Reading a nanobody interface one edit at a time: an NAD(P)-binding domain

The target was an NAD(P)-binding domain-containing protein from Odoribacter splanchnicus, and the sequence used may be just one domain of it. The site covered a helix, the loop following it and the neighboring strands.

Target: MKITIIGAGNIGGAIARGLVRGGVFNASDITCTDLMQANLDRLLSADACFNVSQDNPTAIQGADLVVIAVKPWRVEAVIDEIRGALDYERQSVVSVAAGIPFERLLRYFTKDAVTRYLPCS

Starting nanobody: QVQLVESGGGLVQAGGSLRLSCAASGFTIINYLVGWYRQAPGKEREFVAAIVGGDGKTYYADSVKGRFTISRDNAKNTVYLQMNSLKPEDTAVYYCAVKPYIITGPGSRKQYWGQGTQVTVSS

A model of the two together, with the target as the first chain:
Amino acid sequence: MKITIIGAGNIGGAIARGLVRGGVFNASDITCTDLMQANLDRLLSADACFNVSQDNPTAIQGADLVVIAVKPWRVEAVIDEIRGALDYERQSVVSVAAGIPFERLLRYFTKDAVTRYLPCS
Amino acid sequence: QVQLVESGGGLVQAGGSLRLSCAASGFTIINYLVGWYRQAPGKEREFVAAIVGGDGKTYYADSVKGRFTISRDNAKNTVYLQMNSLKPEDTAVYYCAVKPYIITGPGSRKQYWGQGTQVTVSS
């Protein structure tokens, strides 16, 4: 199972490291994105096998699960950026952004593109 | 085709030093992250150190900081691990691995591994 985590700040970084520490995933199965190189460097210092990127559409290709772990005010921009690259029949999208209602997230996708969204609050 | 060949392993007394080499072929290390990992018997493989071929940025595991130094020679397409102040707990098979530094496309997640070189530190 391949996982991409969009946002590698405190929350996204902790999710990435926790998935590996839990023993279910290898770091090589996890891709993390962030605009701030410092957040990616911190992750690579923990394990250089983590995959990193600053390009969200590229990073979600081949993932089975996409985790949106950006700050709430960044969620709309992230969804706009990735919507054309998502495989809505095969990929699941989970948001960990607090306070974003599911119906608001549906407005970021076309009705033909919405398949699996599971809010994680 | 990507190939990584480790060398420089061996037997050394505690407090001694070894220098490992990872010679790469089939790609240039400039856009890649080249790392060292180690696996002791009965333990999981653990990260040791990594270097970016382009700008030479380095990453170290806490257990080796101050004792190990990673470096590269882009002209020789080779990465080195200088291991000083060796301890018996550093005994492991050391693997070189390479992957793209930043993911730029669907095929860029693939990691390539060498065959490993044995390092044994006697007390």

Nothing was tested at the bench; all structures and effects on binding were computed. Numbering runs sequentially along each chain, without an antibody scheme. Each edit was made on the baseline, the best design up to that point.

Trial 1, K110I, was predicted to make binding much weaker. The binder's K110, in CDR3, had no steady contact with the target, yet the variant could not be placed reliably. Contacts don't explain this, though a β-branched hydrophobic residue may have disturbed the loop's shape.

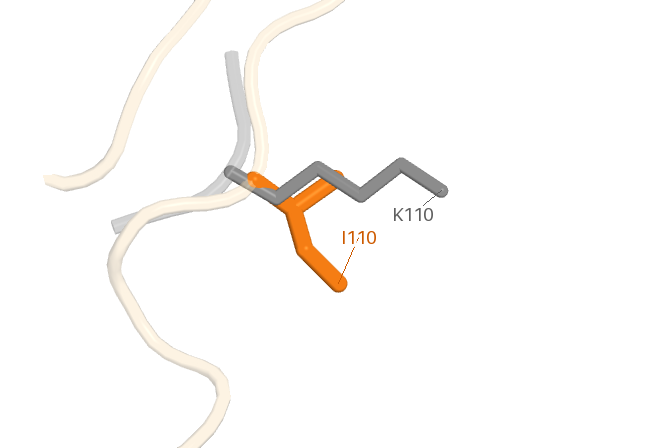
K110I, with no target residue near enough to draw; close-ups show the old side chain in gray, the new one in orange and target residues in blue. In every panel, a dashed line is a polar contact in that particular model; the text counts only contacts that most of the models share.

In trial 2, there was reason to expect that G105D left binding about the same. Glycine and aspartate at this CDR3 position both just grazed the target's T58. Elsewhere, the binder's L33 settled against target A48, and its R109 gained a hydrogen bond to the T58 backbone. These brought no net benefit, and the edit was not kept.

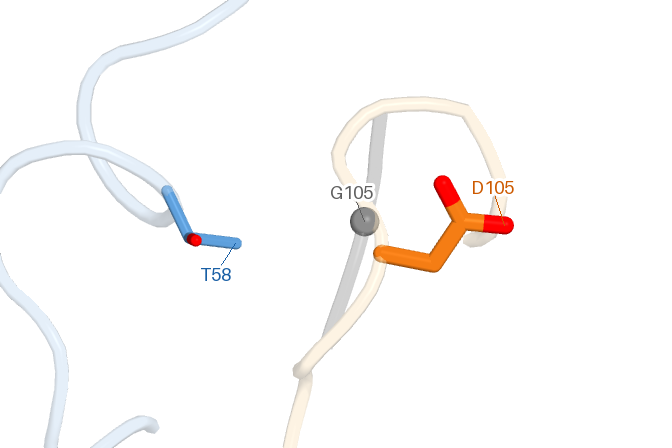
G105D beside target T58.

Trial 3, Q111S, was likely very detrimental relative to the baseline. The binder's Q111, in CDR3, had rested against target C49 and hydrogen-bonded to its backbone. With serine, no dependable binding mode emerged. Serine is polar too, but was probably too short to do either job.

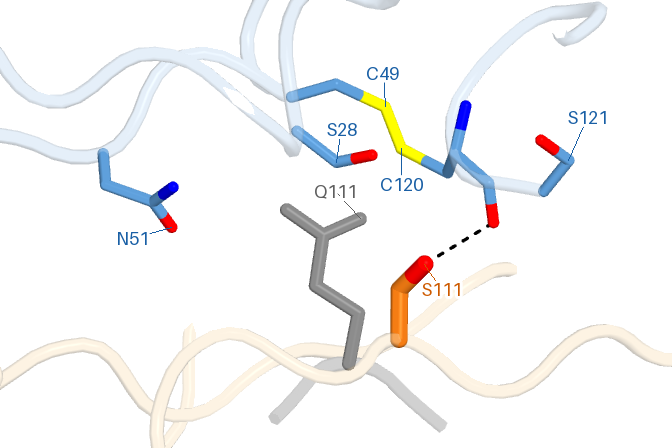
Q111S with target S28, C49, N51, C120 and S121.

Trial 4, I103P, kept predicted affinity about unchanged. The binder's I103, in CDR3, had lain against target N51 and formed a backbone-to-backbone hydrogen bond with V52. Proline, which lacks an amide hydrogen, made no steady contact. However, binder K99 gained hydrogen bonds to the backbone of target A48 and C49, and binder Y101 met target V52, which may have compensated. The baseline stayed.

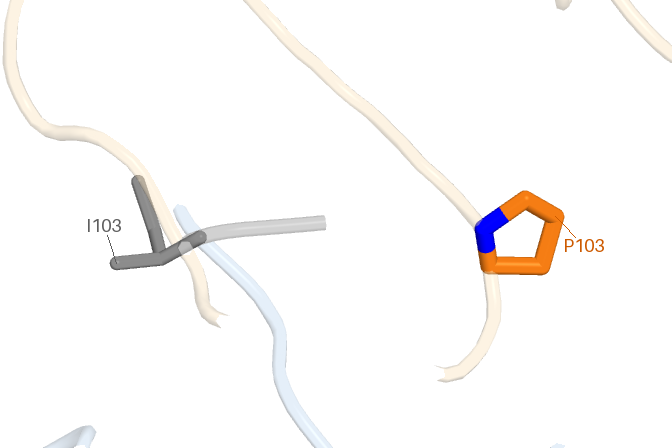
I103P, with the old binder laid onto the new pose and no target residue near enough to draw.

After trial 5, L33Q, the modelled interface was plausibly far less stable. The binder's L33, in CDR1, had only brushed target L44 and A48, but the glutamine variant had no trustworthy pose. A polar amide may have been a poor match for those nonpolar neighbors.

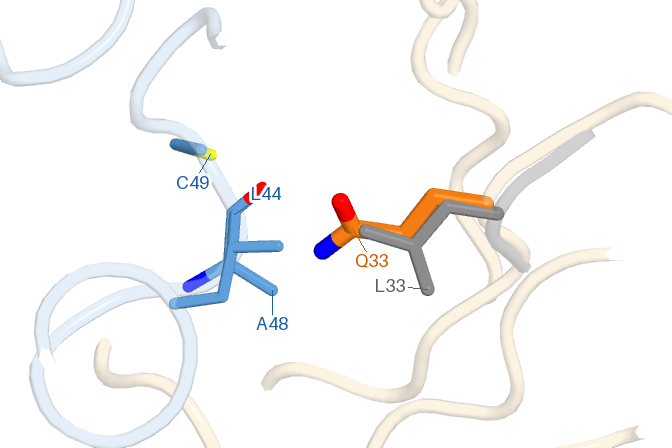
L33Q, laid onto the earlier design's pose, with target L44, A48 and C49.

Trial 6, Y101R, made predicted binding much weaker. The binder's Y101, in CDR3, had hydrogen-bonded to Q37 on the target helix, and with arginine the docking became uncertain. Arginine can donate hydrogen bonds, so the tyrosine's rigid shape or lack of charge may have mattered.

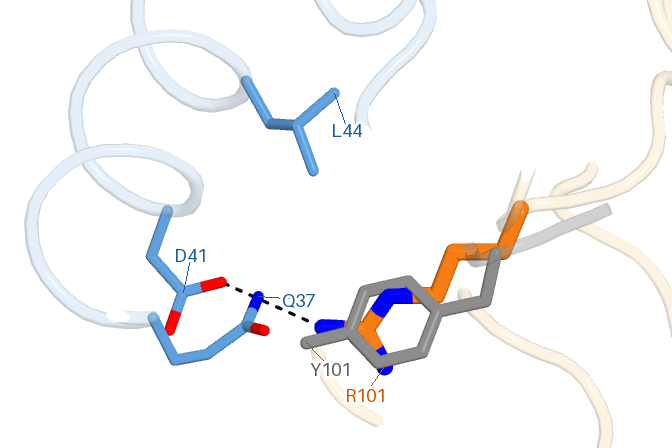
Y101R with target Q37, D41 and L44.

In trial 7, there was reason to expect that Y101T greatly weakened binding. Threonine retained a hydroxyl, but on a side chain probably too short to reach target Q37, and no reliable complex formed. Both replacements had removed the aromatic ring, which suggested that it mattered.

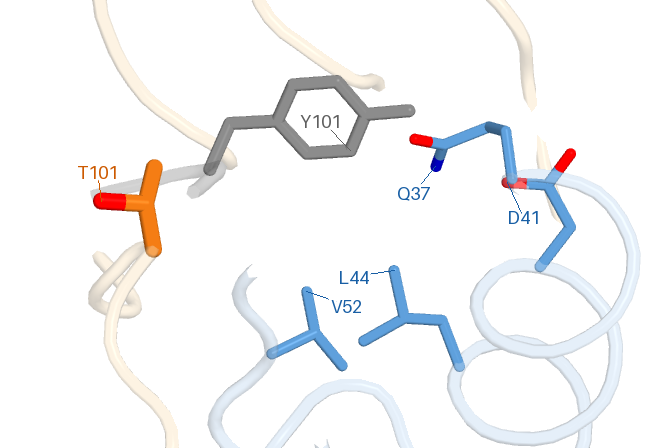
Y101T, laid onto the earlier design's pose, with target Q37, D41, L44 and V52.

Trial 8, L33I, was likely to be very harmful to binding. Leucine's light contact with target L44 and A48 gave way to an uncertain pose. Isoleucine is equally large and similarly hydrophobic, so polarity could not be the whole story here. Branching nearer the backbone perhaps upset the local fit.

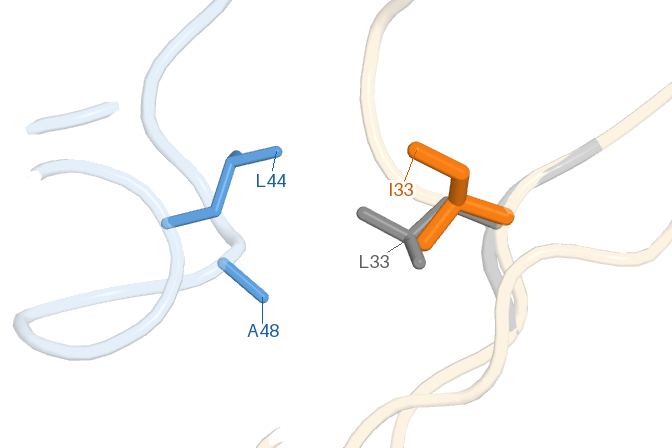
L33I, laid onto the earlier design's pose, with target L44 and A48.

Trial 9, R109Q, sharply lowered predicted affinity. The binder's R109, in CDR3, had lain along target N51 while hydrogen-bonding to T31 and the backbone of A59 and Q61. The glutamine variant could not be docked with confidence. A shorter, neutral side chain presumably could not bridge strand and loop as arginine's guanidinium group had.

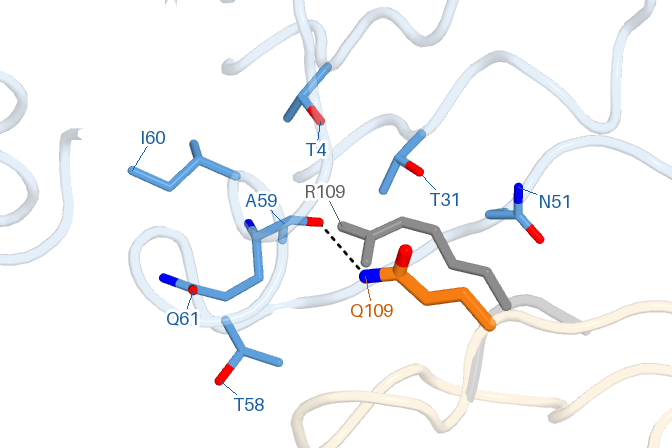
R109Q with target T4, T31, N51, T58, A59, I60 and Q61.

The computed interface after trial 10, Y59V, was plausibly much less stable. The binder's Y59, in CDR2, had covered D41, L44 and S45 on the target helix and hydrogen-bonded to D41. Valine left the pose unresolved, probably because it offered neither the broad ring nor the hydroxyl.

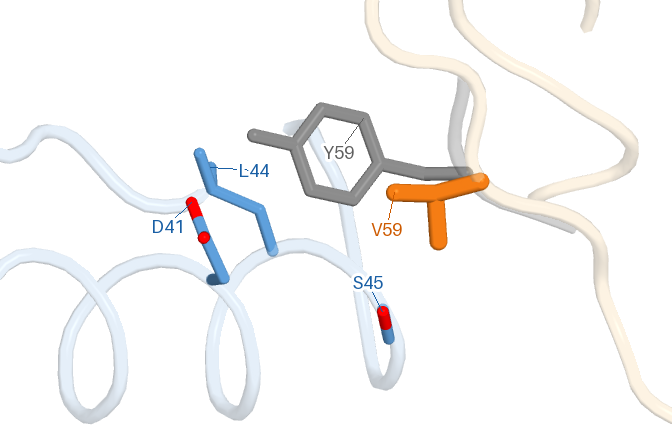
Y59V, laid onto the earlier design's pose, with target D41, L44 and S45.

Trial 11, L33Y, was predicted to make binding far weaker. A larger residue might have filled out the slight contact with target L44 and A48, but no convincing pose resulted. With polar, β-branched and aromatic replacements all faring badly, leucine's particular shape seemed important, perhaps for supporting nearby binder loops.

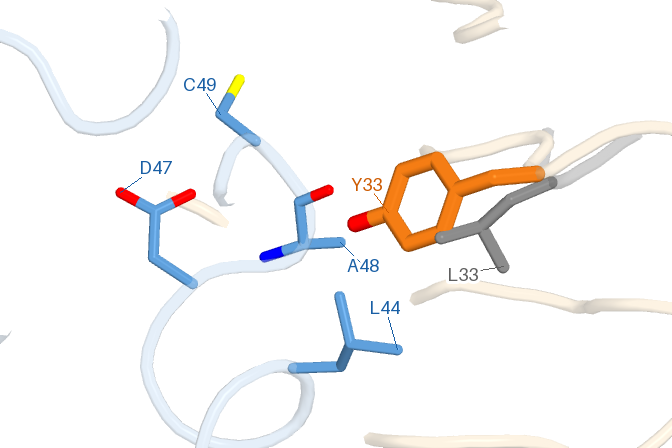
L33Y, laid onto the earlier design's pose, with target L44, D47, A48 and C49.

In trial 12, there was reason to expect much weaker binding from Q111F. Phenylalanine could not reproduce glutamine's side-chain hydrogen bond to the backbone of target C49, and the variant's placement was unreliable. Together with serine, this suggested that the position needed both reach and a polar tip.

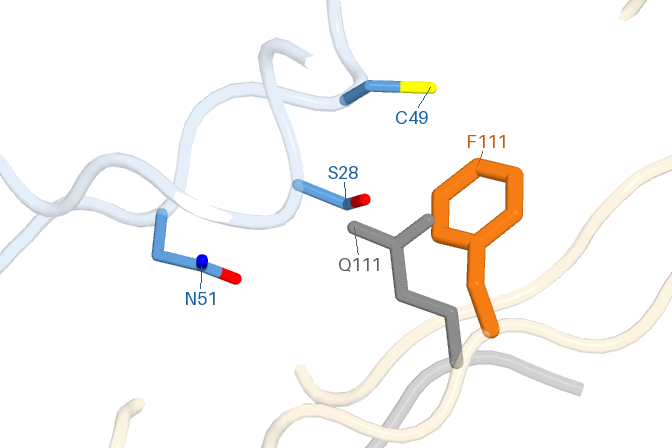
Q111F with target S28, C49 and N51.

Trial 13, I103V, was likely beneficial for binding. Valine preserved the contact with target N51 and the backbone hydrogen bond with V52, while the binder's Y101 lost its hydrogen bond to target Q37. The contacts don't account for the gain, although the smaller side chain may have sat more comfortably against the strand. Y101's value evidently went beyond that bond. I103V entered the baseline.

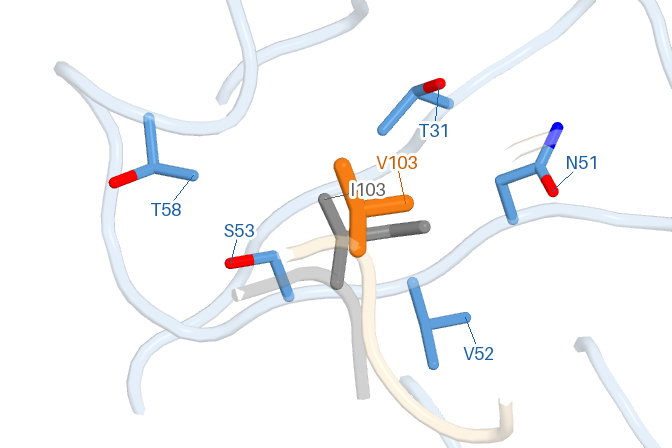
I103V with target T31, N51, V52, S53 and T58.

Trial 14, I102Y, raised predicted affinity. The binder's I102, in CDR3, had only skimmed target V52 and S53. Tyrosine lay against both and hydrogen-bonded to target Q37, and binder Y101 regained its own bond to Q37. A flat ring with a polar tip apparently suited a spot where it could cover the strand and reach the helix. The edit was carried forward with I103V.

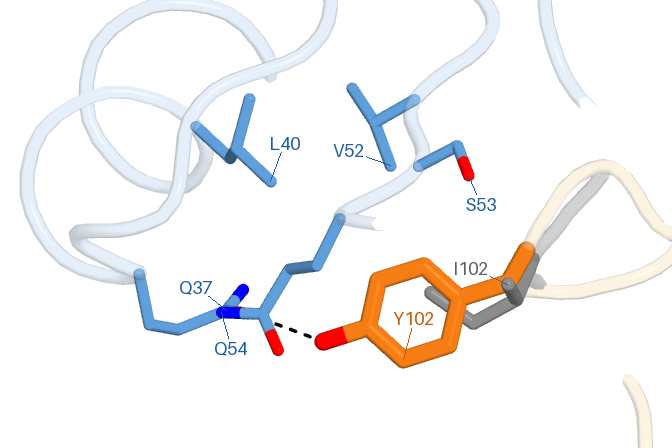
I102Y with target Q37, L40, V52, S53 and Q54.

After trial 15, A50S, the modelled interface was plausibly far less stable. The binder's A50, in CDR2, had made only marginal contact with target A48, yet serine gave no credible pose. So slight a contact explains little, but the added hydroxyl may have lacked a partner in a tight, nonpolar space. The edit was dropped.

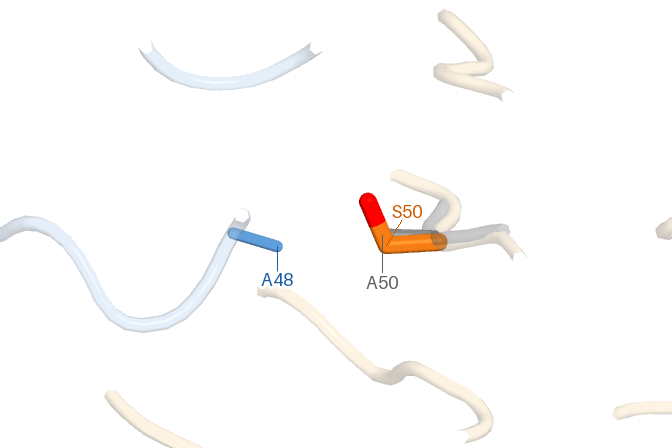
A50S beside target A48.

Trial 16, P106G, made predicted binding stronger. The binder's P106, in CDR3, had leaned on target Q61 and G62, whereas glycine hydrogen-bonded to Q61 through its backbone. Binder Y102 also reached target Q54, and binder R109 met target K2. Removing proline's ring frees an amide hydrogen and loosens the backbone, which may have let the loop settle closer. This edit was kept.

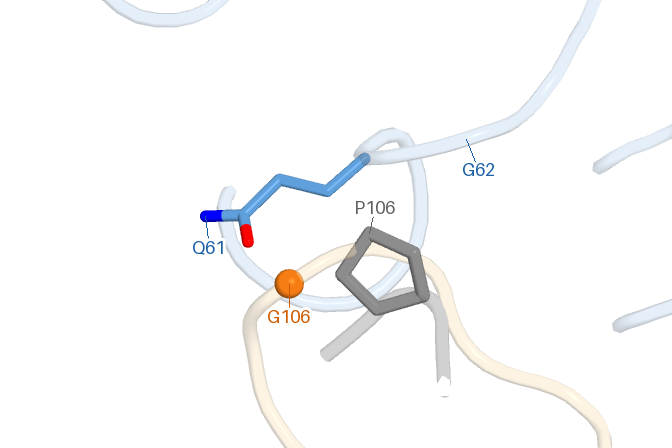
P106G with target Q61 and G62.

The best design overall combined I103V, I102Y and P106G. It was predicted to bind far better than the start, with a confidently modelled interface.

Final nanobody: QVQLVESGGGLVQAGGSLRLSCAASGFTIINYLVGWYRQAPGKEREFVAAIVGGDGKTYYADSVKGRFTISRDNAKNTVYLQMNSLKPEDTAVYYCAVKPYYVTGGGSRKQYWGQGTQVTVSS

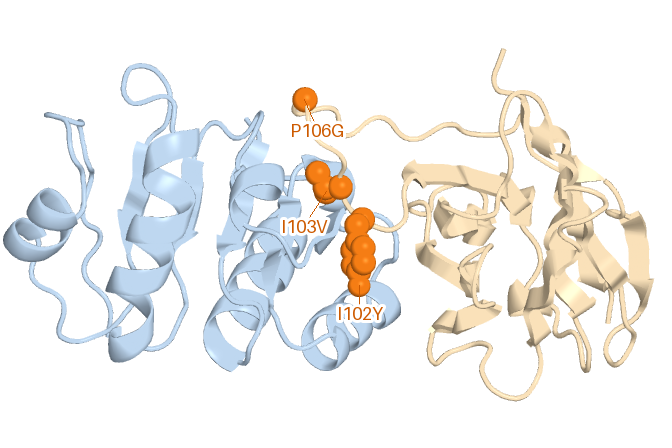
The final complex, with the target in pale blue, the binder in pale orange and side chains that differ from the start as orange spheres.

On the target's helix, the predictions favored tyrosines: binder Y59 over D41, L44 and S45, and binder Y101 and Y102 reaching Q37. Around target C49 they favored a long polar side chain, binder Q111, bonding to the backbone. The binder's Y37, F47, K99 and W113 also lined that loop, and its K57 formed a salt bridge with target D41, but none of these was varied. Along the target strand from N51 to S53, the preference was for a compact valine at binder position 103 beside the ring at 102. Toward target T31, A59 and Q61, it was for arginine at binder position 109, with glycine at 106.

The predictions argued against shortening those long side chains, giving up the tyrosine rings or putting phenylalanine at binder position 111. They also favored leaving the binder's L33, A50 and K110 alone: these made little or no contact with the target, yet every change tried there carried a large predicted cost.